How does a small helical protein take hold of a surface that is part grease and part charge? The DUF1652 domain-containing protein from an unclassified Pseudomonas poses that problem, with hydrophobic side chains lying among polar and charged ones on its helices and loops. A binder has to cover the former without stranding the latter away from water.

The target sequence: MFLSALELRNIIESSFLPKRCQCTLSPELSMTVKVYADSQTDNLDLFVTGIDASGLNGCREINELVAQLRTRQHQPHPMDFQPQPRMSKAL

The starting minibinder, 92 residues long: SSEEEKEEILREFRDFFMSIIRLLKSGGAKSSGSLKRFLLEFIRDNIELMREQGFSDEEIRELVNFHREAAKVLDPDFREEMLREFERFMRQ

Backbone model:
Amino acid sequence: MFLSALELRNIIESSFLPKRCQCTLSPELSMTVKVYADSQTDNLDLFVTGIDASGLNGCREINELVAQLRTRQHQPHPMDFQPQPRMSKAL
Amino acid sequence: SSEEEKEEILREFRDFFMSIIRLLKSGGAKSSGSLKRFLLEFIRDNIELMREQGFSDEEIRELVNFHREAAKVLDPDFREEMLREFERFMRQ
Repeated sequence: MFLSALELRNIIESSFLPKRCQCTLSPELSMTVKVYADSQTDNLDLFVTGIDASGLNGCREINELVAQLRTRQHQPHPMDFQPQPRMSKAL
Repeated sequence: SSEEEKEEILREFRDFFMSIIRLLKSGGAKSSGSLKRFLLEFIRDNIELMREQGFSDEEIRELVNFHREAAKVLDPDFREEMLREFERFMRQ
């Protein structure tokens, strides 16, 4: 599966509605995601940097990223992304 | 608990599916090819993961019913293709 940068960003941003989400992608394919806590202020619910978008080539990778971002909500300080296994019975 | 984990998985699948549906609806035919293929792969991967995680056939069919209702806003040819793929994977 191959998505454009715009399609990828739109999928990420739409995954956090109704919260406003800003997803930016550098020329080096480093992604930053901000999710805002509410509509009344610019308080952040999530601020993650350093996401390696070069490996986001399929639906499973993108869905796993979204799931990991959702588990990290309520972390308003910028954090470099650290991939985790989504689910593992071995853990 | 495993029941709580299964509910979280279902919520994630439904939420992500709806984000794709919104993009397909808003983008019209111009953006549809790669995004439609992406959605079909998503359906396949969801069924495979649900079986790996111990979901029953009834639980998986509840997700199918959600997909069917949400897909009403899509063009008929793609909706039929999506539903055929889902039924094919349910038979595996």

Every structure here is computed, and every verdict on binding comes from a predicted interface score, with nothing measured. Each design is compared with the parent sequence, meaning the best so far, and swaps always refer to binder residues.

What does E41K/F42L do in the binder's second helix?

Prediction: The design is about level with the parent sequence. It reverses a charge and shrinks a hydrophobe, but neither version docks convincingly, so there are no reliable contacts to compare. The swaps are dropped.

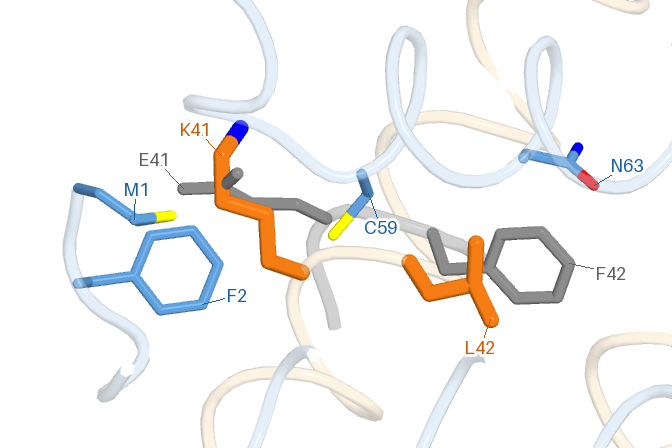
E41K/F42L near target Met1, Phe2, Cys59 and Asn63, with old side chains in gray, new ones in orange and target residues in blue. These views use one predicted model apiece and draw its polar contacts as dashes; the description keeps to bonds found in a majority of the models.

How about F38W/E41D, a larger ring and a shorter acid on the same helix?

Prediction: This pair underperforms in silico. The binder's placement remains uncertain, leaving no structural explanation.

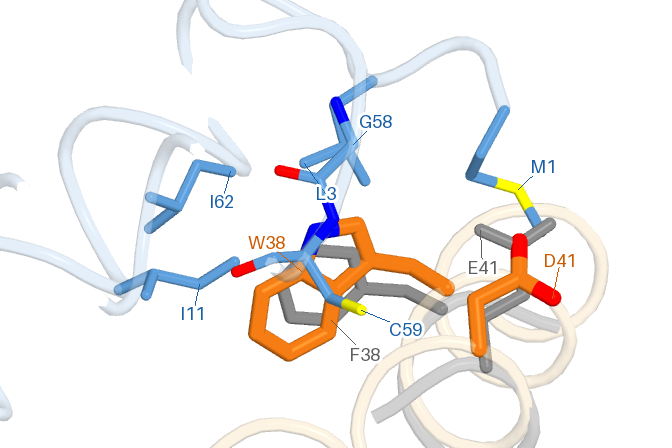
F38W/E41D with target Leu3, Ile11, Cys59 and Ile62.

What follows from L23K/E41Y, which adds a charge to the first helix and removes one from the second?

Prediction: The design is inferior by the score. Again the model settles on no binding mode, and the two swaps cannot be told apart.

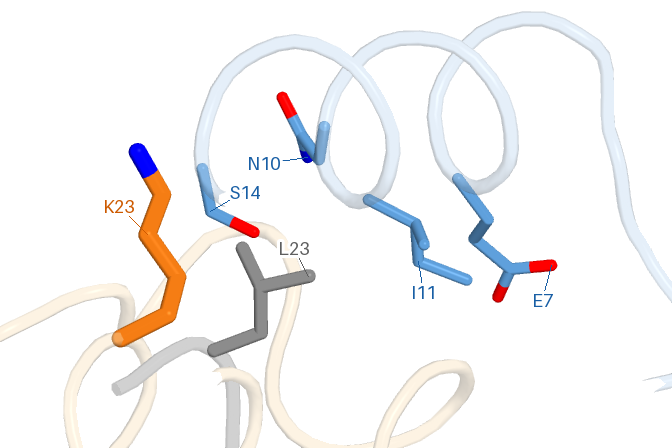
L23K with target Glu7, Asn10, Ile11 and Ser14.

And F38Y alone?

Prediction: It underperforms the parent sequence. The only addition is a hydroxyl, which is costly to bury without a partner, though the docking is too uncertain to confirm that cause.

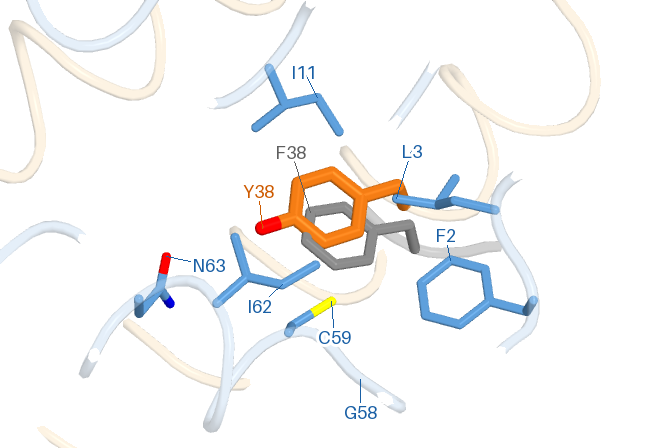
F38Y with target Leu3, Ile11, Cys59 and Ile62.

What happens with E12H, in the first helix?

Prediction: The swap is superior by the score and enters the parent sequence. A credible complex now appears. Binder His12 hydrogen-bonds to target Asn63, including its backbone, and to Arg70, while resting against Val66 and Ala67. Histidine can donate and accept hydrogen bonds and also offers a flat face, which probably suits this mixed patch better than glutamate does.

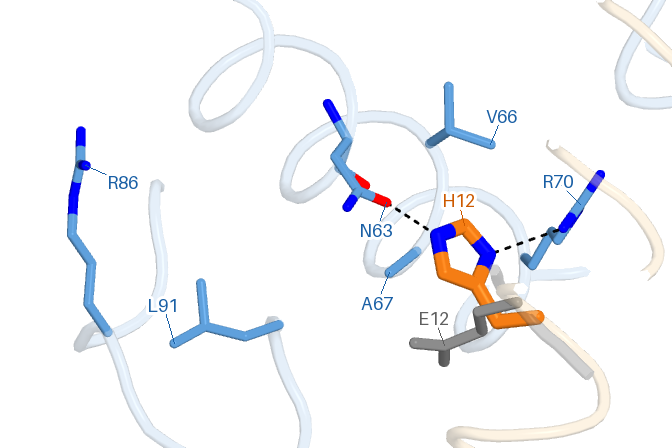
E12H with target Asn63, Val66, Ala67 and Arg70.

How does the first helix respond to F16D/L23V?

Prediction: The design underperforms by a wide margin, and the defined binding mode dissolves. Binder Phe16 had covered target Ile11, Asn63 and Val66, while Leu23 lay against Asn10, Ile11 and Ser14. Putting a charge on that largely hydrophobic patch is a plausible cause, but the shorter valine may contribute.

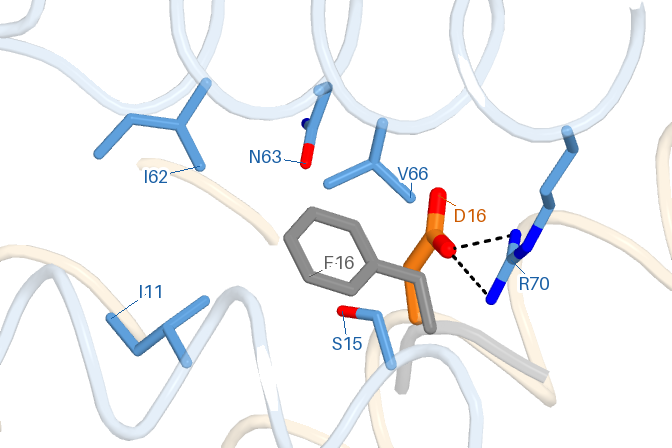
F16D with target Ile11, Asn63 and Val66.

What comes of lengthening two side chains with D15E/V64L?

Prediction: The pair outperforms in silico, and both swaps are kept. Binder Asp15 only grazed target Arg70, whereas Glu15, one methylene longer, forms a salt bridge with it. Binder Ser19 also gains a backbone hydrogen bond to target Ser14. Position 64, in the third helix, stays clear of the target with either residue. The bridge is the likelier explanation, although it is not tested separately.

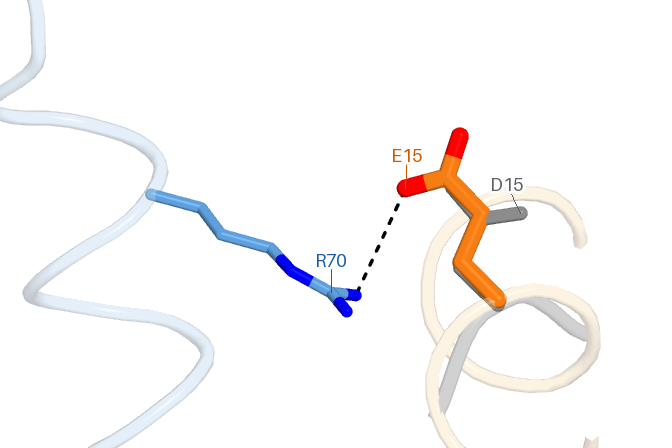
D15E with target Arg70.

What if E15Q/E41Q turns two acids into amides?

Prediction: The result is inferior by the score. Binder Gln15 still touches and hydrogen-bonds to target Arg70, but the charge pairing is gone. Position 41 shifts from target Phe2 to Cys59, and binder Glu48 loses its salt bridge to target Arg60. This fits a preference for acids opposite the arginines, without isolating either swap.

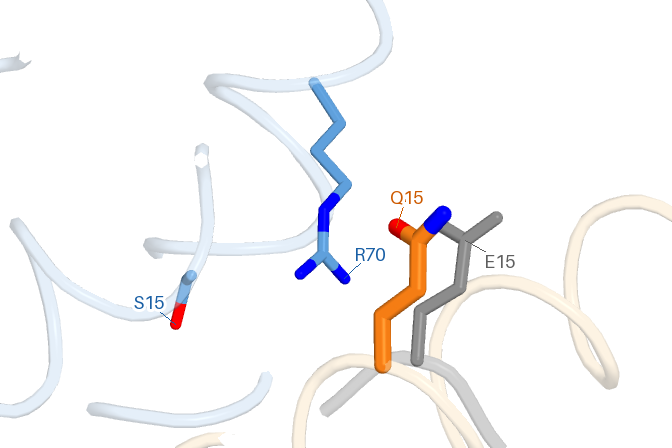
E15Q with target Ser15 and Arg70.

Where does G27L/F42L lead, with a new leucine in each of the first two helices?

Prediction: It outperforms the parent sequence by a large margin, and both leucines carry forward. The contacts explain little of this. Binder Leu42 meets target Cys59 and Asn63 just as phenylalanine did, and position 27 makes no lasting contact before or after. Nearby, binder Glu41 now reaches target Cys59 and Asp45 lies against Arg60, while binder Ser19 and Arg22 lose hydrogen bonds to target Ser14.

Replacing glycine may steady the first helix, and a smaller residue at 42 may let the second sit closer. Both are inferences, and F42L brought no gain earlier, when paired with E41K in a binder without a settled position.

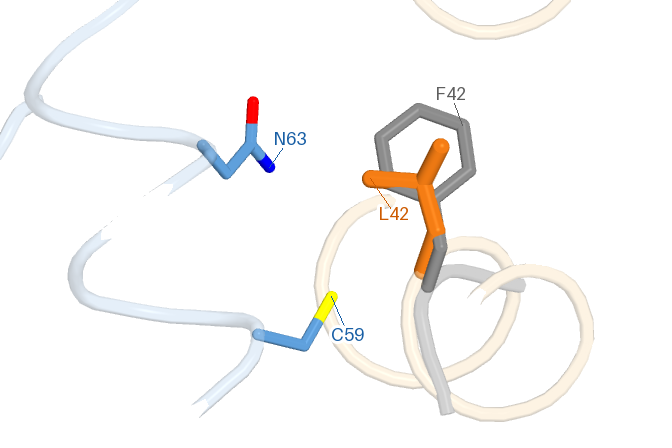
F42L with target Cys59 and Asn63.

What is the effect of H12L/Q53V, which makes two polar positions hydrophobic?

Prediction: The design is far inferior by the score. Binder Leu12 touches target Ala67 and Leu91 but cannot reproduce histidine's hydrogen bonds to Asn63. Val53, in the second helix, gives up glutamine's hydrogen bond to target Ser88. Binder Leu42 and Asn46 also lose hold of Asn63, suggesting that a whole network around this target residue has loosened.

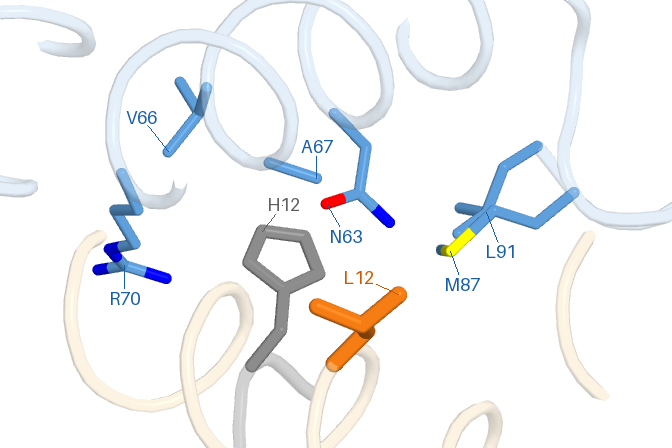
H12L with target Asn63, Val66, Ala67 and Leu91.

How does E41D fare on its own?

Prediction: The score is essentially unmoved, so the parent sequence keeps Glu41. The shorter acid still meets target Cys59 but no longer reaches Met1, a contact that therefore seems dispensable.

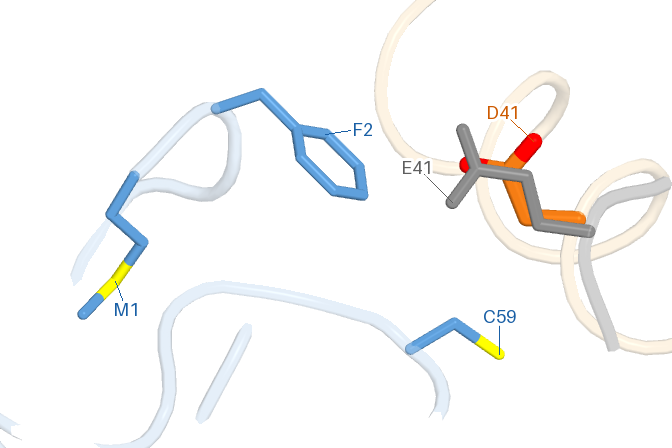
E41D with target Met1, Phe2 and Cys59.

What does the second helix make of L35R/D45F?

Prediction: The pair underperforms heavily in silico. Binder Leu35 had rested on target Ile11, and arginine instead lies against Glu7 without forming a salt bridge. Binder Phe45 touches target Cys59, Arg60 and Asn63, but forfeits aspartate's salt bridge to Arg60 and its hydrogen bond to that residue's backbone. Each swap removes a chemically well-matched contact, so either could be responsible.

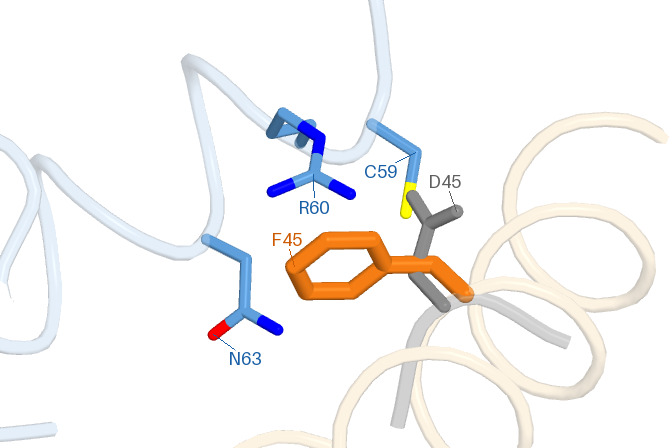
D45F with target Cys59, Arg60 and Asn63.

And L23M/L42I, which trades hydrophobes for other hydrophobes?

Prediction: It is markedly inferior by the score. Binder Met23 keeps leucine's contacts with target Asn10 and Ile11 and adds Glu7. Ile42 retains target Cys59 but loses Asn63, and binder Leu35 slips off Ile11. Isoleucine branches close to the backbone and methionine is longer and more flexible, so shape may matter here as much as greasiness.

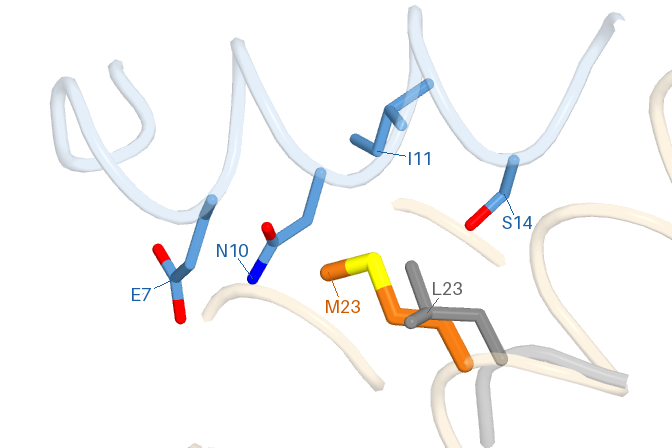
L23M with target Glu7, Asn10 and Ile11.

What results from F16I/S34K?

Prediction: The design falls far short of the parent sequence in silico. Binder Ile16 keeps target Asn63 and Val66 but lacks the ring's reach to Ile11 and Ser15. Early in the second helix, Lys34 merely brushes target Met1 and Phe2, where serine had hydrogen-bonded to Glu7. Binder Ser32 loses Glu7 too, and Leu35 and Phe38 leave Ile11. Uncovering Ile11 is a likely cost, though the swaps cannot be separated.

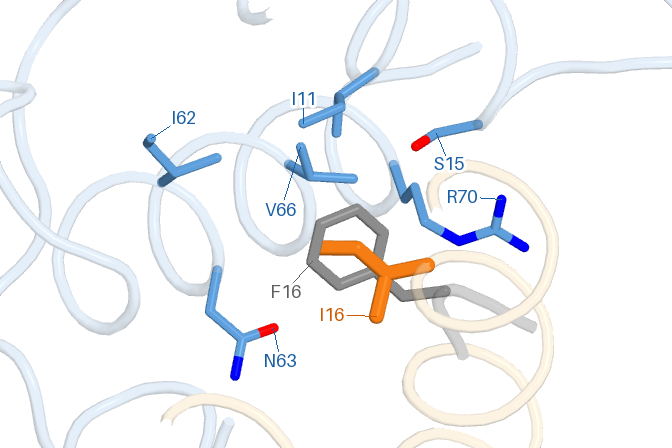
F16I with target Ile11, Ser15, Asn63 and Val66.

How does H12M/D45T compare?

Prediction: By the score, it is much inferior. Binder Met12 contacts only target Leu91, abandoning Asn63, Val66 and Ala67. Thr45 touches target Cys59 and no longer engages Arg60. As in the design with leucine at 12, binder Leu42 and Asn46 detach from Asn63, which suggests that histidine helps organize this region.

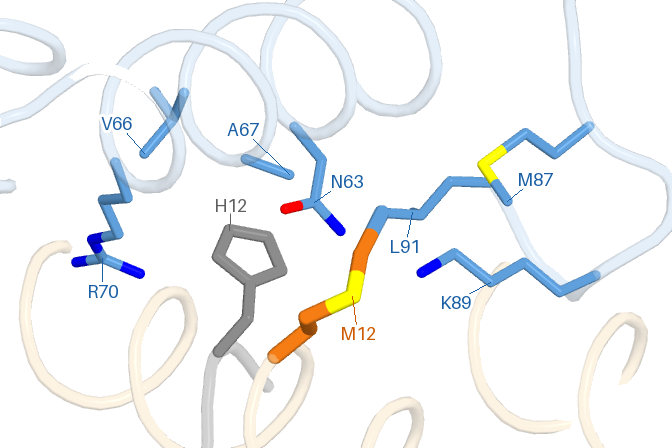
H12M with target Asn63, Val66, Ala67 and Leu91.

What about the neighboring swaps S34R/L35A?

Prediction: They underperform substantially. Binder Arg34 forms a salt bridge with target Glu7, hydrogen-bonds to the Phe2 backbone and touches Leu3. Ala35, however, is too short to reach target Ile11, and binder Leu42 and Asp45 lose packing against Asn63 and Arg60. New polar contacts, exposed to competing water, may not repay the lost packing, or the bulky arginine may itself shift the helix.

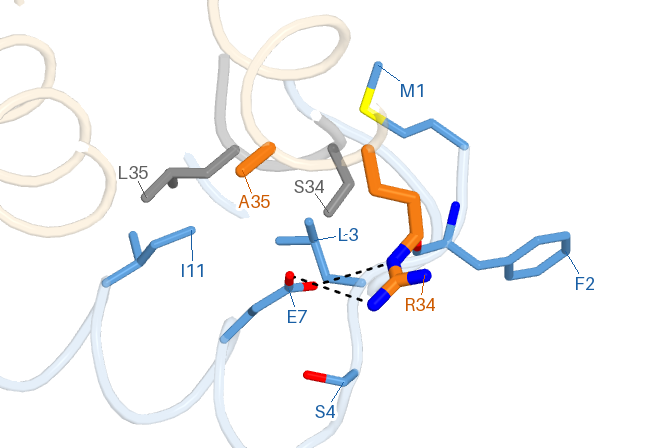
S34R/L35A with target Phe2, Leu3, Glu7 and Ile11.

The best design overall carries E12H/D15E/G27L/F42L/V64L. It is far superior to the start by the score, and its interface is confidently modelled.

Its sequence: SSEEEKEEILRHFREFFMSIIRLLKSLGAKSSGSLKRFLLELIRDNIELMREQGFSDEEIRELLNFHREAAKVLDPDFREEMLREFERFMRQ

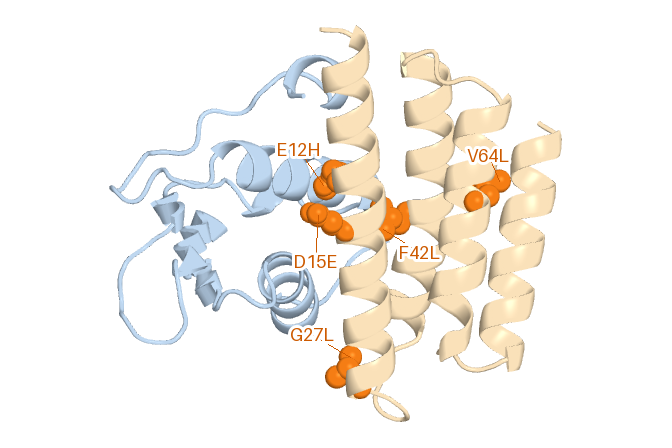
The whole final complex, with the target in pale blue, the binder in pale orange and side chains that differ from the start as orange spheres.

The predictions favor a binder that covers target Ile11 with closely fitted hydrophobes from two helices: Phe16, Ile20, Leu23, Leu35 and Phe38. Of these, Phe16 extends to target Val66, and Phe38 to Leu3, Cys59 and Ile62. Beside this core, target Asn63 is best served by hydrogen bonds from binder His12 and Asn46, with Leu42 alongside. His12 has the clearest support, since it improved the design by itself.

Around the rim, the favored pattern puts acids opposite the target's arginines, with binder Glu15 long enough to reach Arg70, and Asp45 and Glu48 facing Arg60. Binder Ser32 and Ser34 offer small hydrogen-bond donors to target Glu7, and Gln53 meets Ser88. Position 41 accepts either acid. Leu27 and Leu64 arrived in improved designs but make no lasting target contact, so their own value is unresolved.

The predictions argue against charging, shrinking or reshaping the hydrophobes around Ile11, replacing His12 with a purely greasy residue, and removing the acids that face the arginines. Most of that evidence comes from paired swaps, so it supports the overall pattern more firmly than any single position.